Target, an FkbM family methyltransferase from Sulfolobus islandicus: MIFTYGKTRIEVPPGYEFVYYATFIAGEWDFLKVRKSDMVLDAGAFIGDFTVKVAKKAKEVVAVEPLPWAFQLLKKNVEMNELKNVVLVNKALYDVDGVKVKISDEGTASKIGIEVETTTVESLGKFSVVKMDIEGAEGKLFERREWLSYVKQKSYTVKRT

Starting binder, a 93-residue minibinder: NELQEIIDQLEALLKELAELTDADDDDDDDDDDDDEAIGKIPPKVLRRILRRLRRLLRRFARLDPENYTKRDRRIIRAAARTVRRIRRVLRRR

Folding the sequences together gives this model.
């Protein structure tokens, strides 16, 4: 289903229509104030709802989504909105670059998971705004503090063990 | 009306989950503790709550209401955040 919010269009998969309402109507991420000078990391971009909402306000958005089917929609949504300042990354955000990990995919009948390649925040760049909605790896990412020194606004939660 | 019914049922499910985690109502926004507390809930219970939240959110999407109160937006945000948290916890297993 394709929703329209102003001049922005977003396609959402069946059963995920709430993503449009949460991001665009309820303003789930609106506490992140994106400026034209901001380098934005959309970690766990899913279908690109946050990315397409903020891209015209940002200097650049790097959108990271490991799930292949979600990444296909992310790419479609970026292209449909003619966004030129978005870098798309079909990898899992992790503390180690260039290895293979298995992730869960609730969008399929598979119980085995999907093998994806990893990347690090450091490999992607320096970001002033970070939206992070990823599985399992968050705590290890926050143990490395170099990239944190550039972050002015963040949505991520610190992992608690 | 139908919008208010959906919002009330979403709020009731959020309160049910909060009771299972013994969560506090104060304004201290320490959301990181919720993932750990949710992780102590049996997966069968979490899957039941997740199914109910998703069903209500699908009804909300089909309704496509034109007007939202401040309460409506707050509850929709909380419900969406909760769906993501439960899915994150279930995926770790």
């Amino acid at each position: 289903m394709i929703f329209t919010y102003g001049k922005t269009r977003i396609e959402v998969p069946p059963g995920y229509e709430f993503v449009y309402y949460a991001t665009f109507i309820a303003g789930e991420w609106d506490f992140l104030k994106v400026r034209k000078s901001d380098m934005v990391l959309d970690a766990g971009a899913f279908i690109g709802d946050f990315t397409v909402k903020v891209a015209k306000k940002a200097k650049e958005v790097v959108a990271v989504e490991p799930l292949p089917w979600a990444f296909q929609l992310l790419k479609k949504n970026v292209e449909m909105n003619e966004l030129k300042n978005v870098v798309l990354v079909n990898k899992a955000l992790y503390d180690v670059d260039g290895v293979k990990v298995k992730i869960s995919d609730e969008g399929t009948a598979s119980k085995i998971g999907i093998e994806v390649e990893t990347t690090t925040v450091e490999s992607l760049g320096k970001f002033s705004v970070v939206k992070m909605d990823i599985e399992g790896a968050e705590g290890k990412l926050f143990e490395r503090r170099e990239w944190l020194s550039y972050v002015k606004q963040k949505s991520y939660t610190v992992k608690r063990t | 009306n139908e919008l208010q019914e959906i919002i009330d049922q979403l709020e009731a499910l959020l309160k049910e989950l909060a009771e299972l985690t013994d969560a506090d109502d104060d304004d201290d926004d320490d959301d990181d503790d919720d993932d750990e507390a949710i992780g102590k809930i049996p997966p069968k219970v979490l899957r039941r709550i997740l199914r109910r939240l998703r069903r209500l959110l699908r009804r909300f999407a089909r309704l496509d209401p034109e007007n939202y109160t401040k309460r409506d937006r707050r509850i929709i945000r909380a419900a969406a955040r909760t769906v993501r948290r439960i899915r994150r916890v279930l995926r770790r297993r």

The site on the target includes the helical residues E17, F18, Y21, A22, I25 and A26, and the strand residues M1, F3 and T157. Loops contribute G15, Y16, E28, W29, S104, E106, E135, K159 and R160.

All structures and binding changes here are computed, and none has been checked by measurement. Each step makes one or more substitutions in the parent, the best binder so far. The first parent is the starting design, which has no reliably modelled position on the target.

## Step 1: D33A and R84K

With D33A in binder helix 2 and R84K in helix 4, computed binding goes down. One substitution removes a negative charge and the other keeps a positive one. Neither design docks reliably, so contacts cannot explain the loss or assign it to either change. Both are dropped.

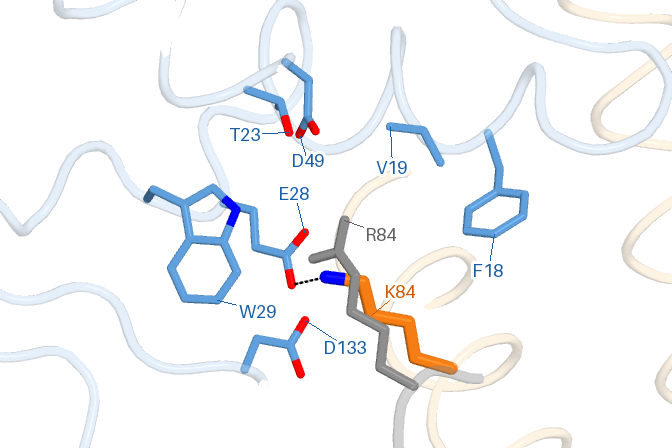
R84K with target residues including F18, E28, W29 and D133; in the close-ups the old side chain is gray, the new one orange and the target blue. Throughout, dashed lines are the polar contacts of just the one model drawn; the text goes by what most predictions agree on, which may be fewer bonds.

## Step 2: F60M

F60M, in helix 3, brings a large predicted gain. The binder now takes up a well-defined position, with M60 resting against target Y21. Methionine is hydrophobic like phenylalanine but slimmer and more flexible, which may let the helix settle against the tyrosine ring. F60 has no dependable pose for comparison, so this remains an inference. The variant becomes the parent.

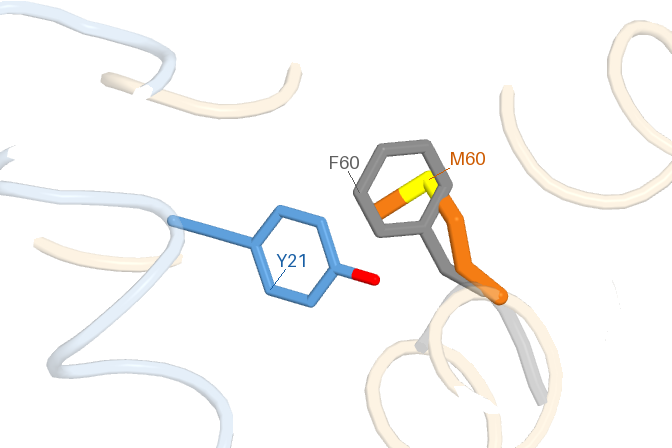
F60M beside target Y21, with the old binder laid onto the new pose.

## Step 3: R62I

R62I, also in helix 3, leaves computed binding about where it was. Arginine and isoleucine both just graze target M1, suggesting that this position is too peripheral for a hydrophobic side chain to help. Elsewhere, binder R54 picks up contact with target G15. The parent keeps R62.

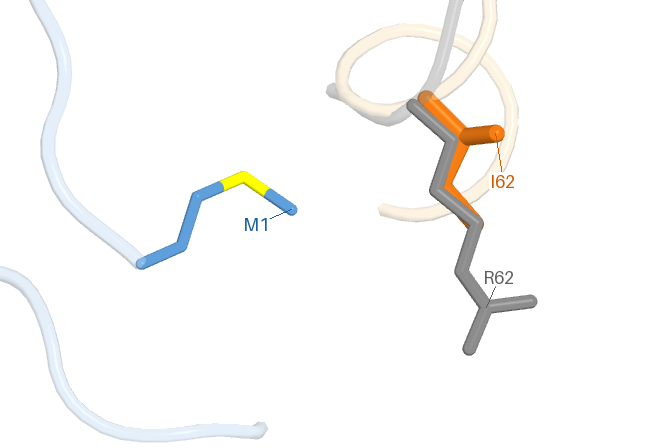
R62I next to target M1.

## Step 4: R91E

The helix 4 charge reversal R91E is predicted to bind worse. R91 lies against target E106 and forms a salt bridge with E135, whereas glutamate only brushes E106 and T108. Binder R73 also loses its hydrogen bond to the backbone of target I25. Placing a carboxylate near these target glutamates is the likely problem, and the substitution is discarded.

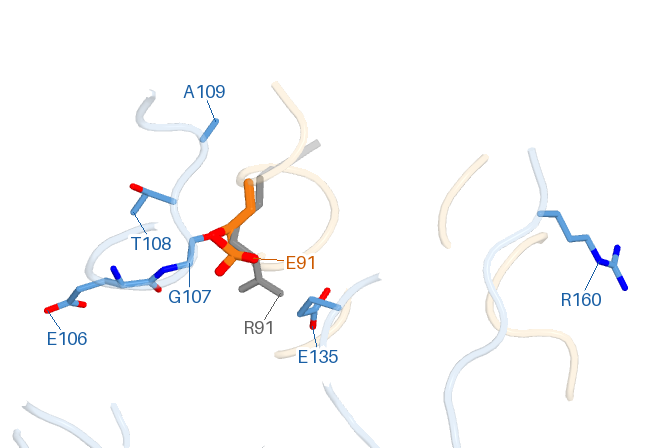
R91E with target residues including E106, T108, E135 and R160.

## Step 5: D31N and Y68E

Together, D31N in helix 2 and Y68E in the loop between helices 3 and 4 underperform badly in silico. D31 has no lasting contact with the target, while Y68 leans on target I25. The variant no longer docks reliably. Replacing an aromatic ring with a charge beside isoleucine is the more plausible cause, though the substitutions are not tested separately. Neither is kept.

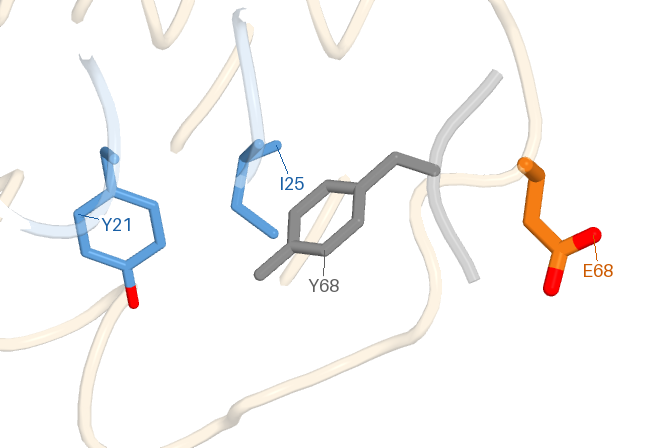
Y68E with target Y21 and I25, the variant laid onto the earlier design's pose.

## Step 6: R92E

R92E, near the end of helix 4, is predicted to be tolerated. R92 makes only glancing contact with target K159, and E92 makes none that persists. An acid might seem a good match for that lysine, but no salt bridge forms, perhaps because the helix end is too loosely engaged. The parent is unchanged.

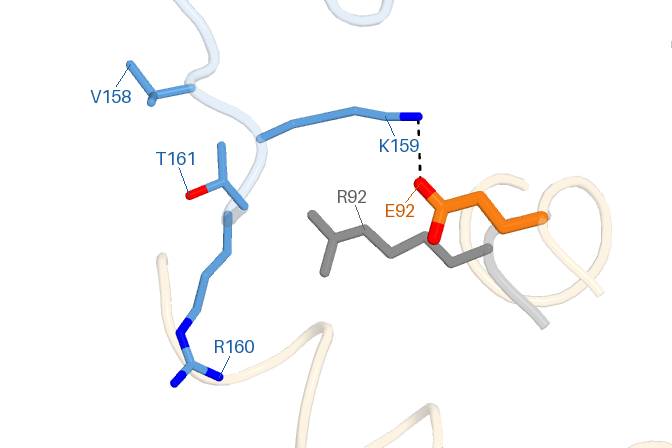
R92E near target V158, K159, R160 and T161.

## Step 7: A61P

A61P in helix 3 makes little difference to computed binding. A61 nestles against target M1, F3 and Y21, and its backbone hydrogen-bonds to Y21. Proline, which has no backbone NH and tends to disturb helices, retains only a light touch on Y21.

Other contacts rearrange. Binder R62 hydrogen-bonds to the backbone of target I2 and meets F3, and binder P65 reaches target Y5. Meanwhile binder A80 and R87 let go of target A22 and F18, respectively. The gains may offset the losses. A61 stays.

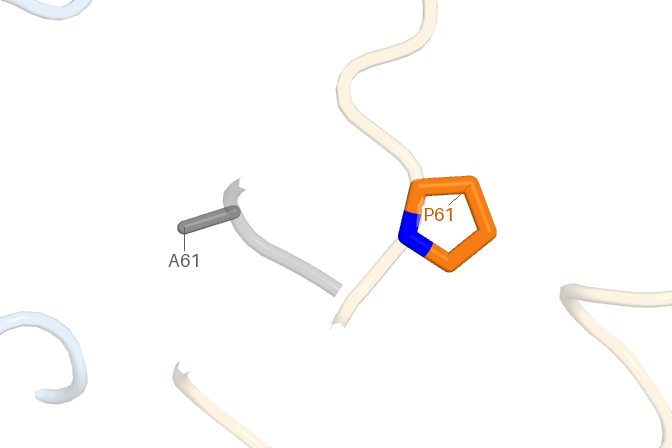
A61P with the old binder laid onto the new pose and no target residue close enough to draw.

## Step 8: A61T and R77N

Combining A61T in helix 3 with R77N in helix 4 gives a large predicted loss. The parent has A61 against target M1, F3 and Y21, while R77 contacts target A26 and hydrogen-bonds to its backbone. The variant has no dependable placement. Threonine's branched side chain could crowd the alanine's space, and asparagine may be too short to reach A26. Either or both could be responsible, and both are dropped.

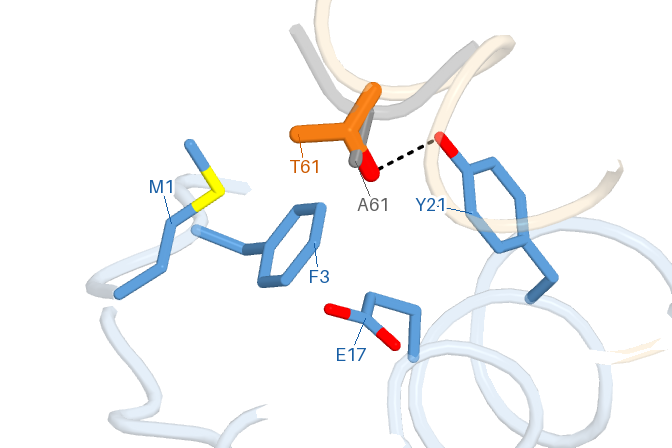
A61T among target M1, F3, E17 and Y21.

## Step 9: R77Y

With R77Y, computed binding holds steady. Tyrosine gives up the hydrogen bond to the backbone of target A26, but still lies against that residue and also reaches E28. Binder R73 loses its hydrogen bond to the target I25 backbone as well. Neither bond appears essential when a large side chain covers this spot. The parent retains R77.

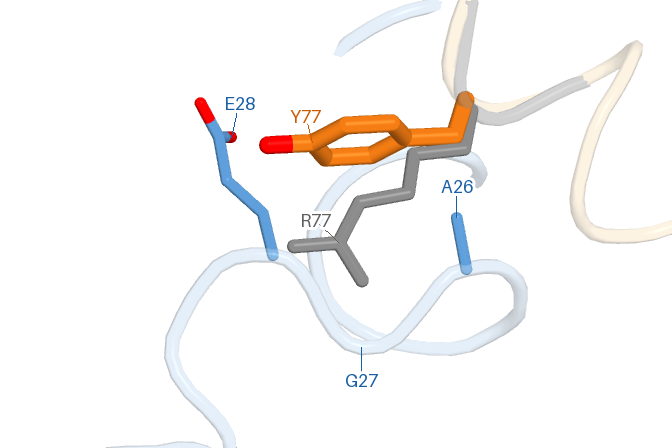
R77Y beside target A26, G27 and E28.

## Step 10: P65V

P65V, in the loop after helix 3, outperforms the parent in silico. Neither proline nor valine is in regular contact with the target, so the contacts offer no explanation. Removing proline's backbone constraint might help the loop position the neighboring helices. V65 joins M60 in the new parent.

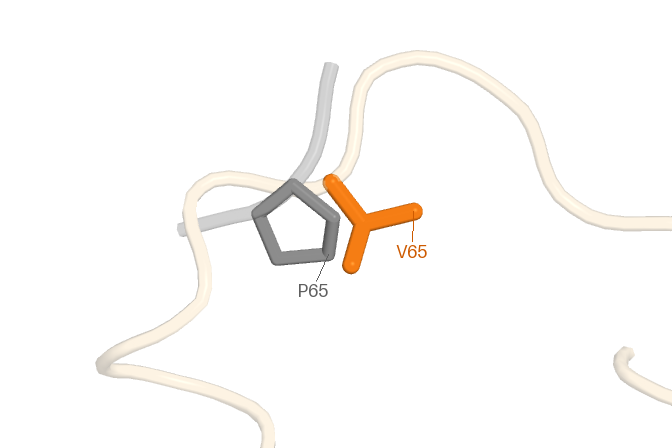
P65V, with no target residue near enough to be drawn.

## Step 11: R87S

Computed binding goes down with R87S in helix 4. The arginine lies against target Y16 and F18, hydrogen-bonds to Y16 and forms a salt bridge with E106. Serine sustains none of this, and binder R91 loses its own salt bridge to E106. Arginine probably fits because its long stem can pack against aromatic rings while its tip reaches an acid. R87 remains.

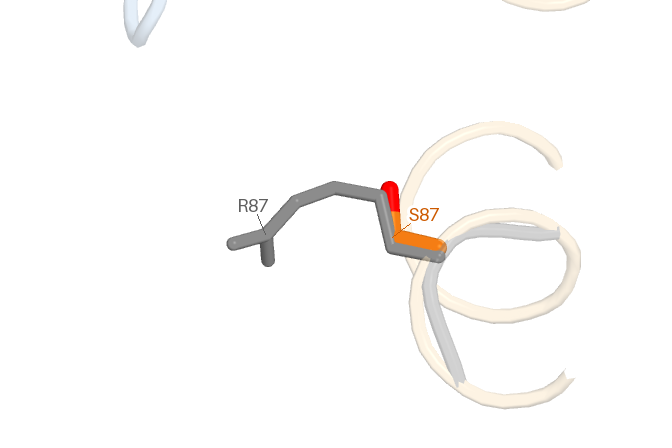
R87S with the old binder laid onto the new pose and no target residue within drawing range.

## Step 12: D34E and L57F

The pair D34E, in helix 2, and L57F, in helix 3, is predicted to bind far better. Position 34 has no persistent target contact with either acid. L57 sits against target F18 and Y21, and phenylalanine keeps both while extending to E17. Binder R92 also comes to rest on target K159.

A broader ring covering this aromatic patch is the likeliest explanation, although nothing separates its effect from that of D34E. Both substitutions pass into the parent.

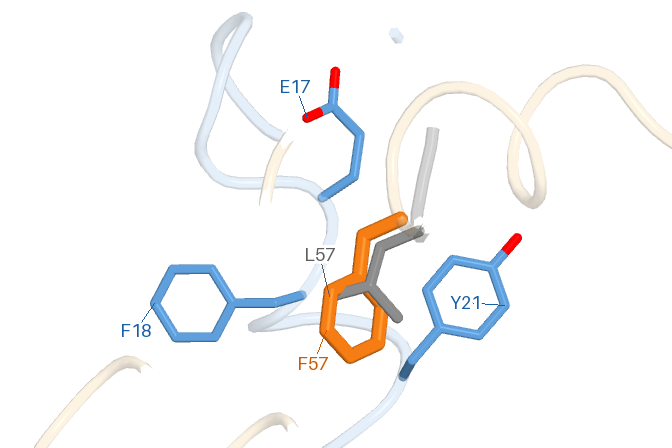
L57F against target E17, F18 and Y21.

## Step 13: R91K

R91K is predicted to be neutral. In this parent R91 forms salt bridges with target E106 and E135, and lysine preserves both. Arginine's particular shape therefore seems unnecessary here. With nothing gained, the parent keeps R91.

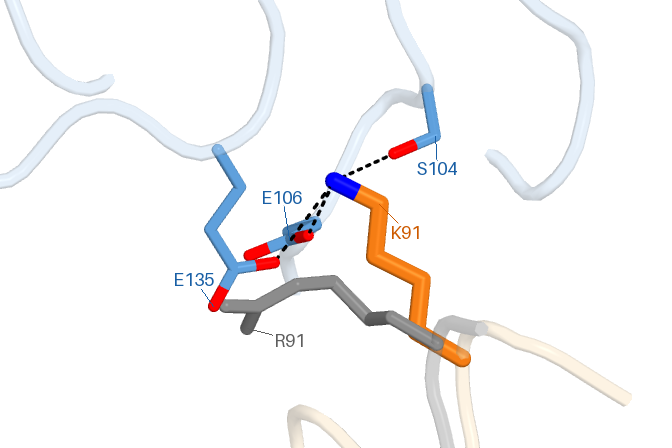
R91K near target S104, E106 and E135.

## Step 14: F57Y

F57Y performs much like the parent in silico. Tyrosine covers the same target residues, E17, F18 and Y21, suggesting that the ring does the work and the hydroxyl is simply accommodated. Binder R73, R77 and R88 gain contact with target A26, E28 and E135, respectively, without a net predicted benefit. F57 is retained.

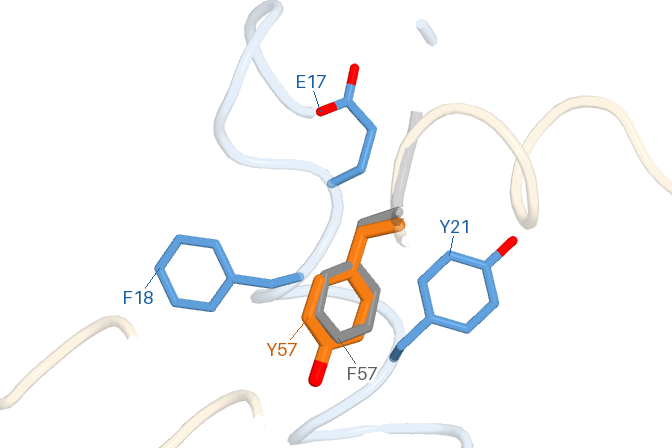
F57Y against target E17, F18 and Y21.

## Step 15: R58D and A80L

R58D in helix 3 and A80L in helix 4 are together predicted to be severely damaging. R58 forms a salt bridge with target E17, whereas aspartate brings a like charge close to it. A80 rests on target A22, and the bulkier leucine also presses against F18 and Y21.

Binder R84 gains a salt bridge to target D133, and R87 gains contact with F18. However, the M60 backbone loses its hydrogen bond to target Y21, binder I76 leaves Y21, and R73 leaves I25. Charge repulsion, leucine wedging the surfaces apart, or both could account for the result. Neither substitution is kept.

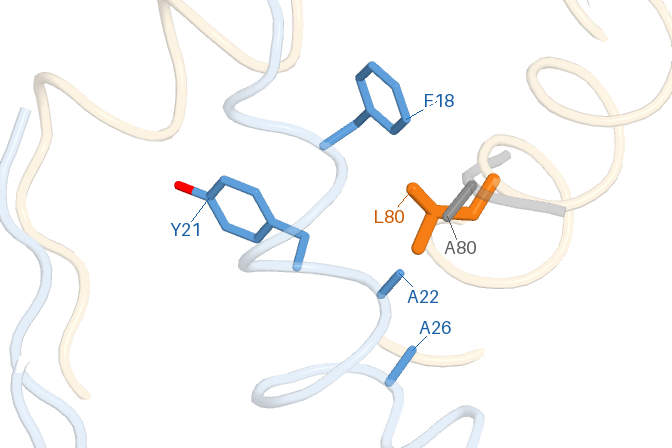
A80L among target F18, Y21, A22 and A26.

## Step 16: R84E and R92E

The helix 4 reversals R84E and R92E leave computed binding essentially level. E84 keeps the arginine's contact with target F18 but loses its salt bridge to E28, and E92 only skims target K159. Binder R77 and R81 now pair with E28, and A80 gains contact with F18. These neighboring arginines probably compensate for the lost bridge. The parent stays as it is.

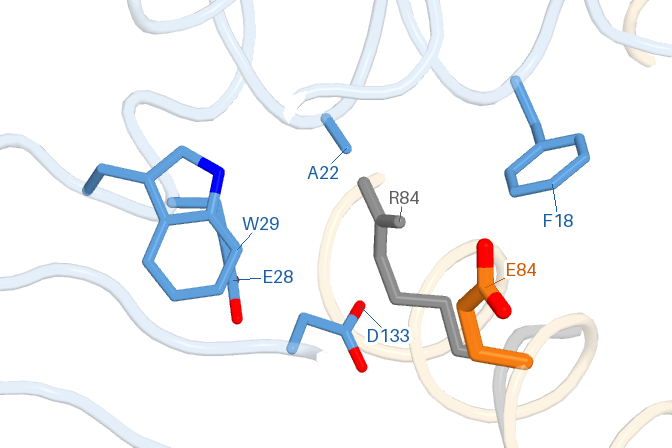
R84E with target F18, A22, E28, W29 and D133.

## Step 17: R91Q

R91Q is predicted to be tolerated. Glutamine lies against target E106 but gives up the salt bridges to E106 and E135. Elsewhere, binder R73 gains contact with target A26, and R92 loses contact with K159. Since lysine and glutamine both serve here, while glutamate causes a predicted loss in an earlier parent, avoiding negative charge seems more important than making the bridges. The substitution is not adopted.

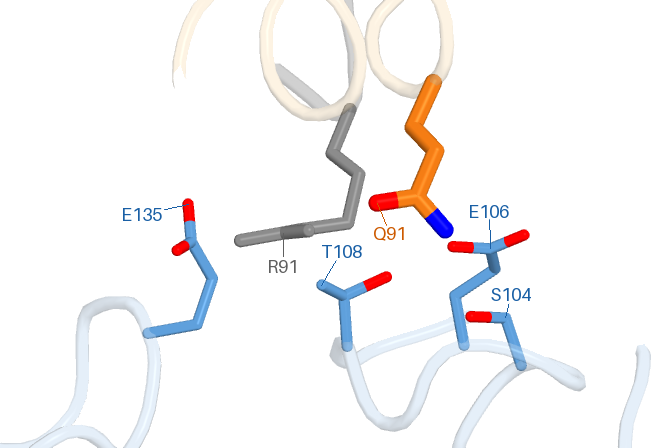
R91Q near target S104, E106, T108 and E135.

## Step 18: F57K and A61V

With F57K and A61V, both in helix 3, computed binding falls sharply. In the parent, F57 covers target E17, F18 and Y21, while A61 fits against M1, F3, E17 and Y21 and hydrogen-bonds to Y21 through its backbone. The variant docks differently, and neither new residue holds a contact. Lysine may suit the aromatic patch poorly, and valine may crowd position 61, as threonine might in step 8. Their effects cannot be separated, and both are discarded.

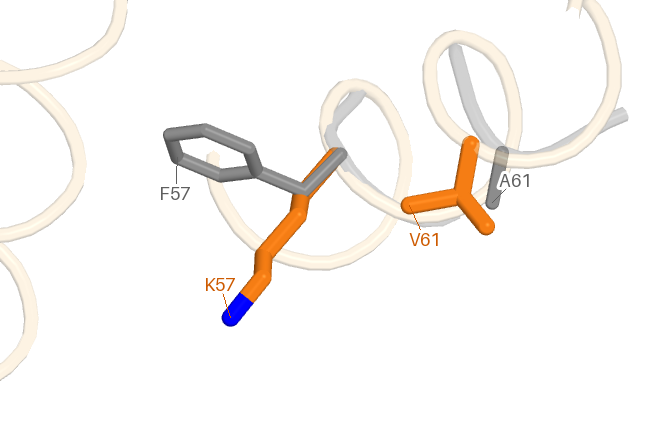
F57K and A61V with the old binder laid onto the new pose and no target residue close enough to draw.

## The resulting design

The best design is the one from step 12, carrying D34E, L57F, F60M and P65V. It has a confidently modelled interface and is predicted to bind far better than the start.

Final sequence: NELQEIIDQLEALLKELAELTDADDDDDDDDDDEDEAIGKIPPKVLRRILRRLRRLFRRMARLDVENYTKRDRRIIRAAARTVRRIRRVLRRR

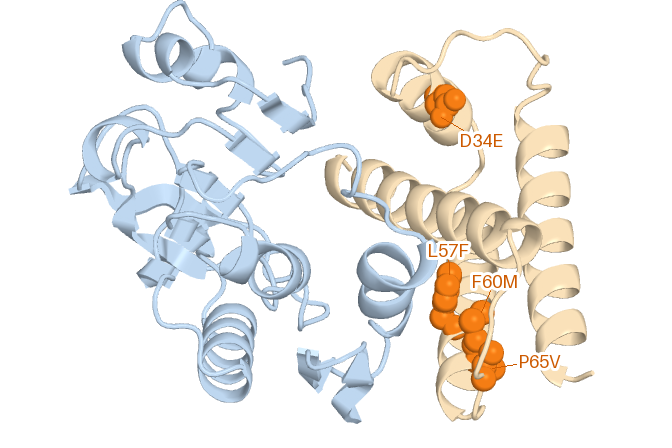
The whole final complex, with the target pale blue, the binder pale orange and side chains that differ from the start as orange spheres.

## What this target wants

The predictions favor close packing of binder helices 3 and 4 against the target helix running through F18, Y21, A22, I25 and A26. Methionine at binder position 60, against Y21, gives the largest predicted gain from a lone substitution. An aromatic ring at 57, phenylalanine or tyrosine, suits E17, F18 and Y21. Y68, I76 and V83 extend the packing, and valine is preferred to proline in the loop at 65.

Alanine is the safest choice at binder positions 61 and 80, although proline at 61 is tolerated with rearranged contacts. Threonine or valine at 61, leucine at 80, lysine at 57, glutamate at 68 and asparagine at 77 all merit caution, but each appears only within a pair that gives a large predicted loss.

Around this core, the models favor arginine at binder position 87, spanning target Y16 and E106, over a short serine. Position 91 accepts arginine, lysine or glutamine, and 77 accepts arginine or tyrosine. Positions 62 and 92 are permissive, as 84 appears to be when nearby arginines can take over at target E28. Acids are best avoided at 91, facing target E106 and E135, and probably at 58, where arginine pairs with target E17.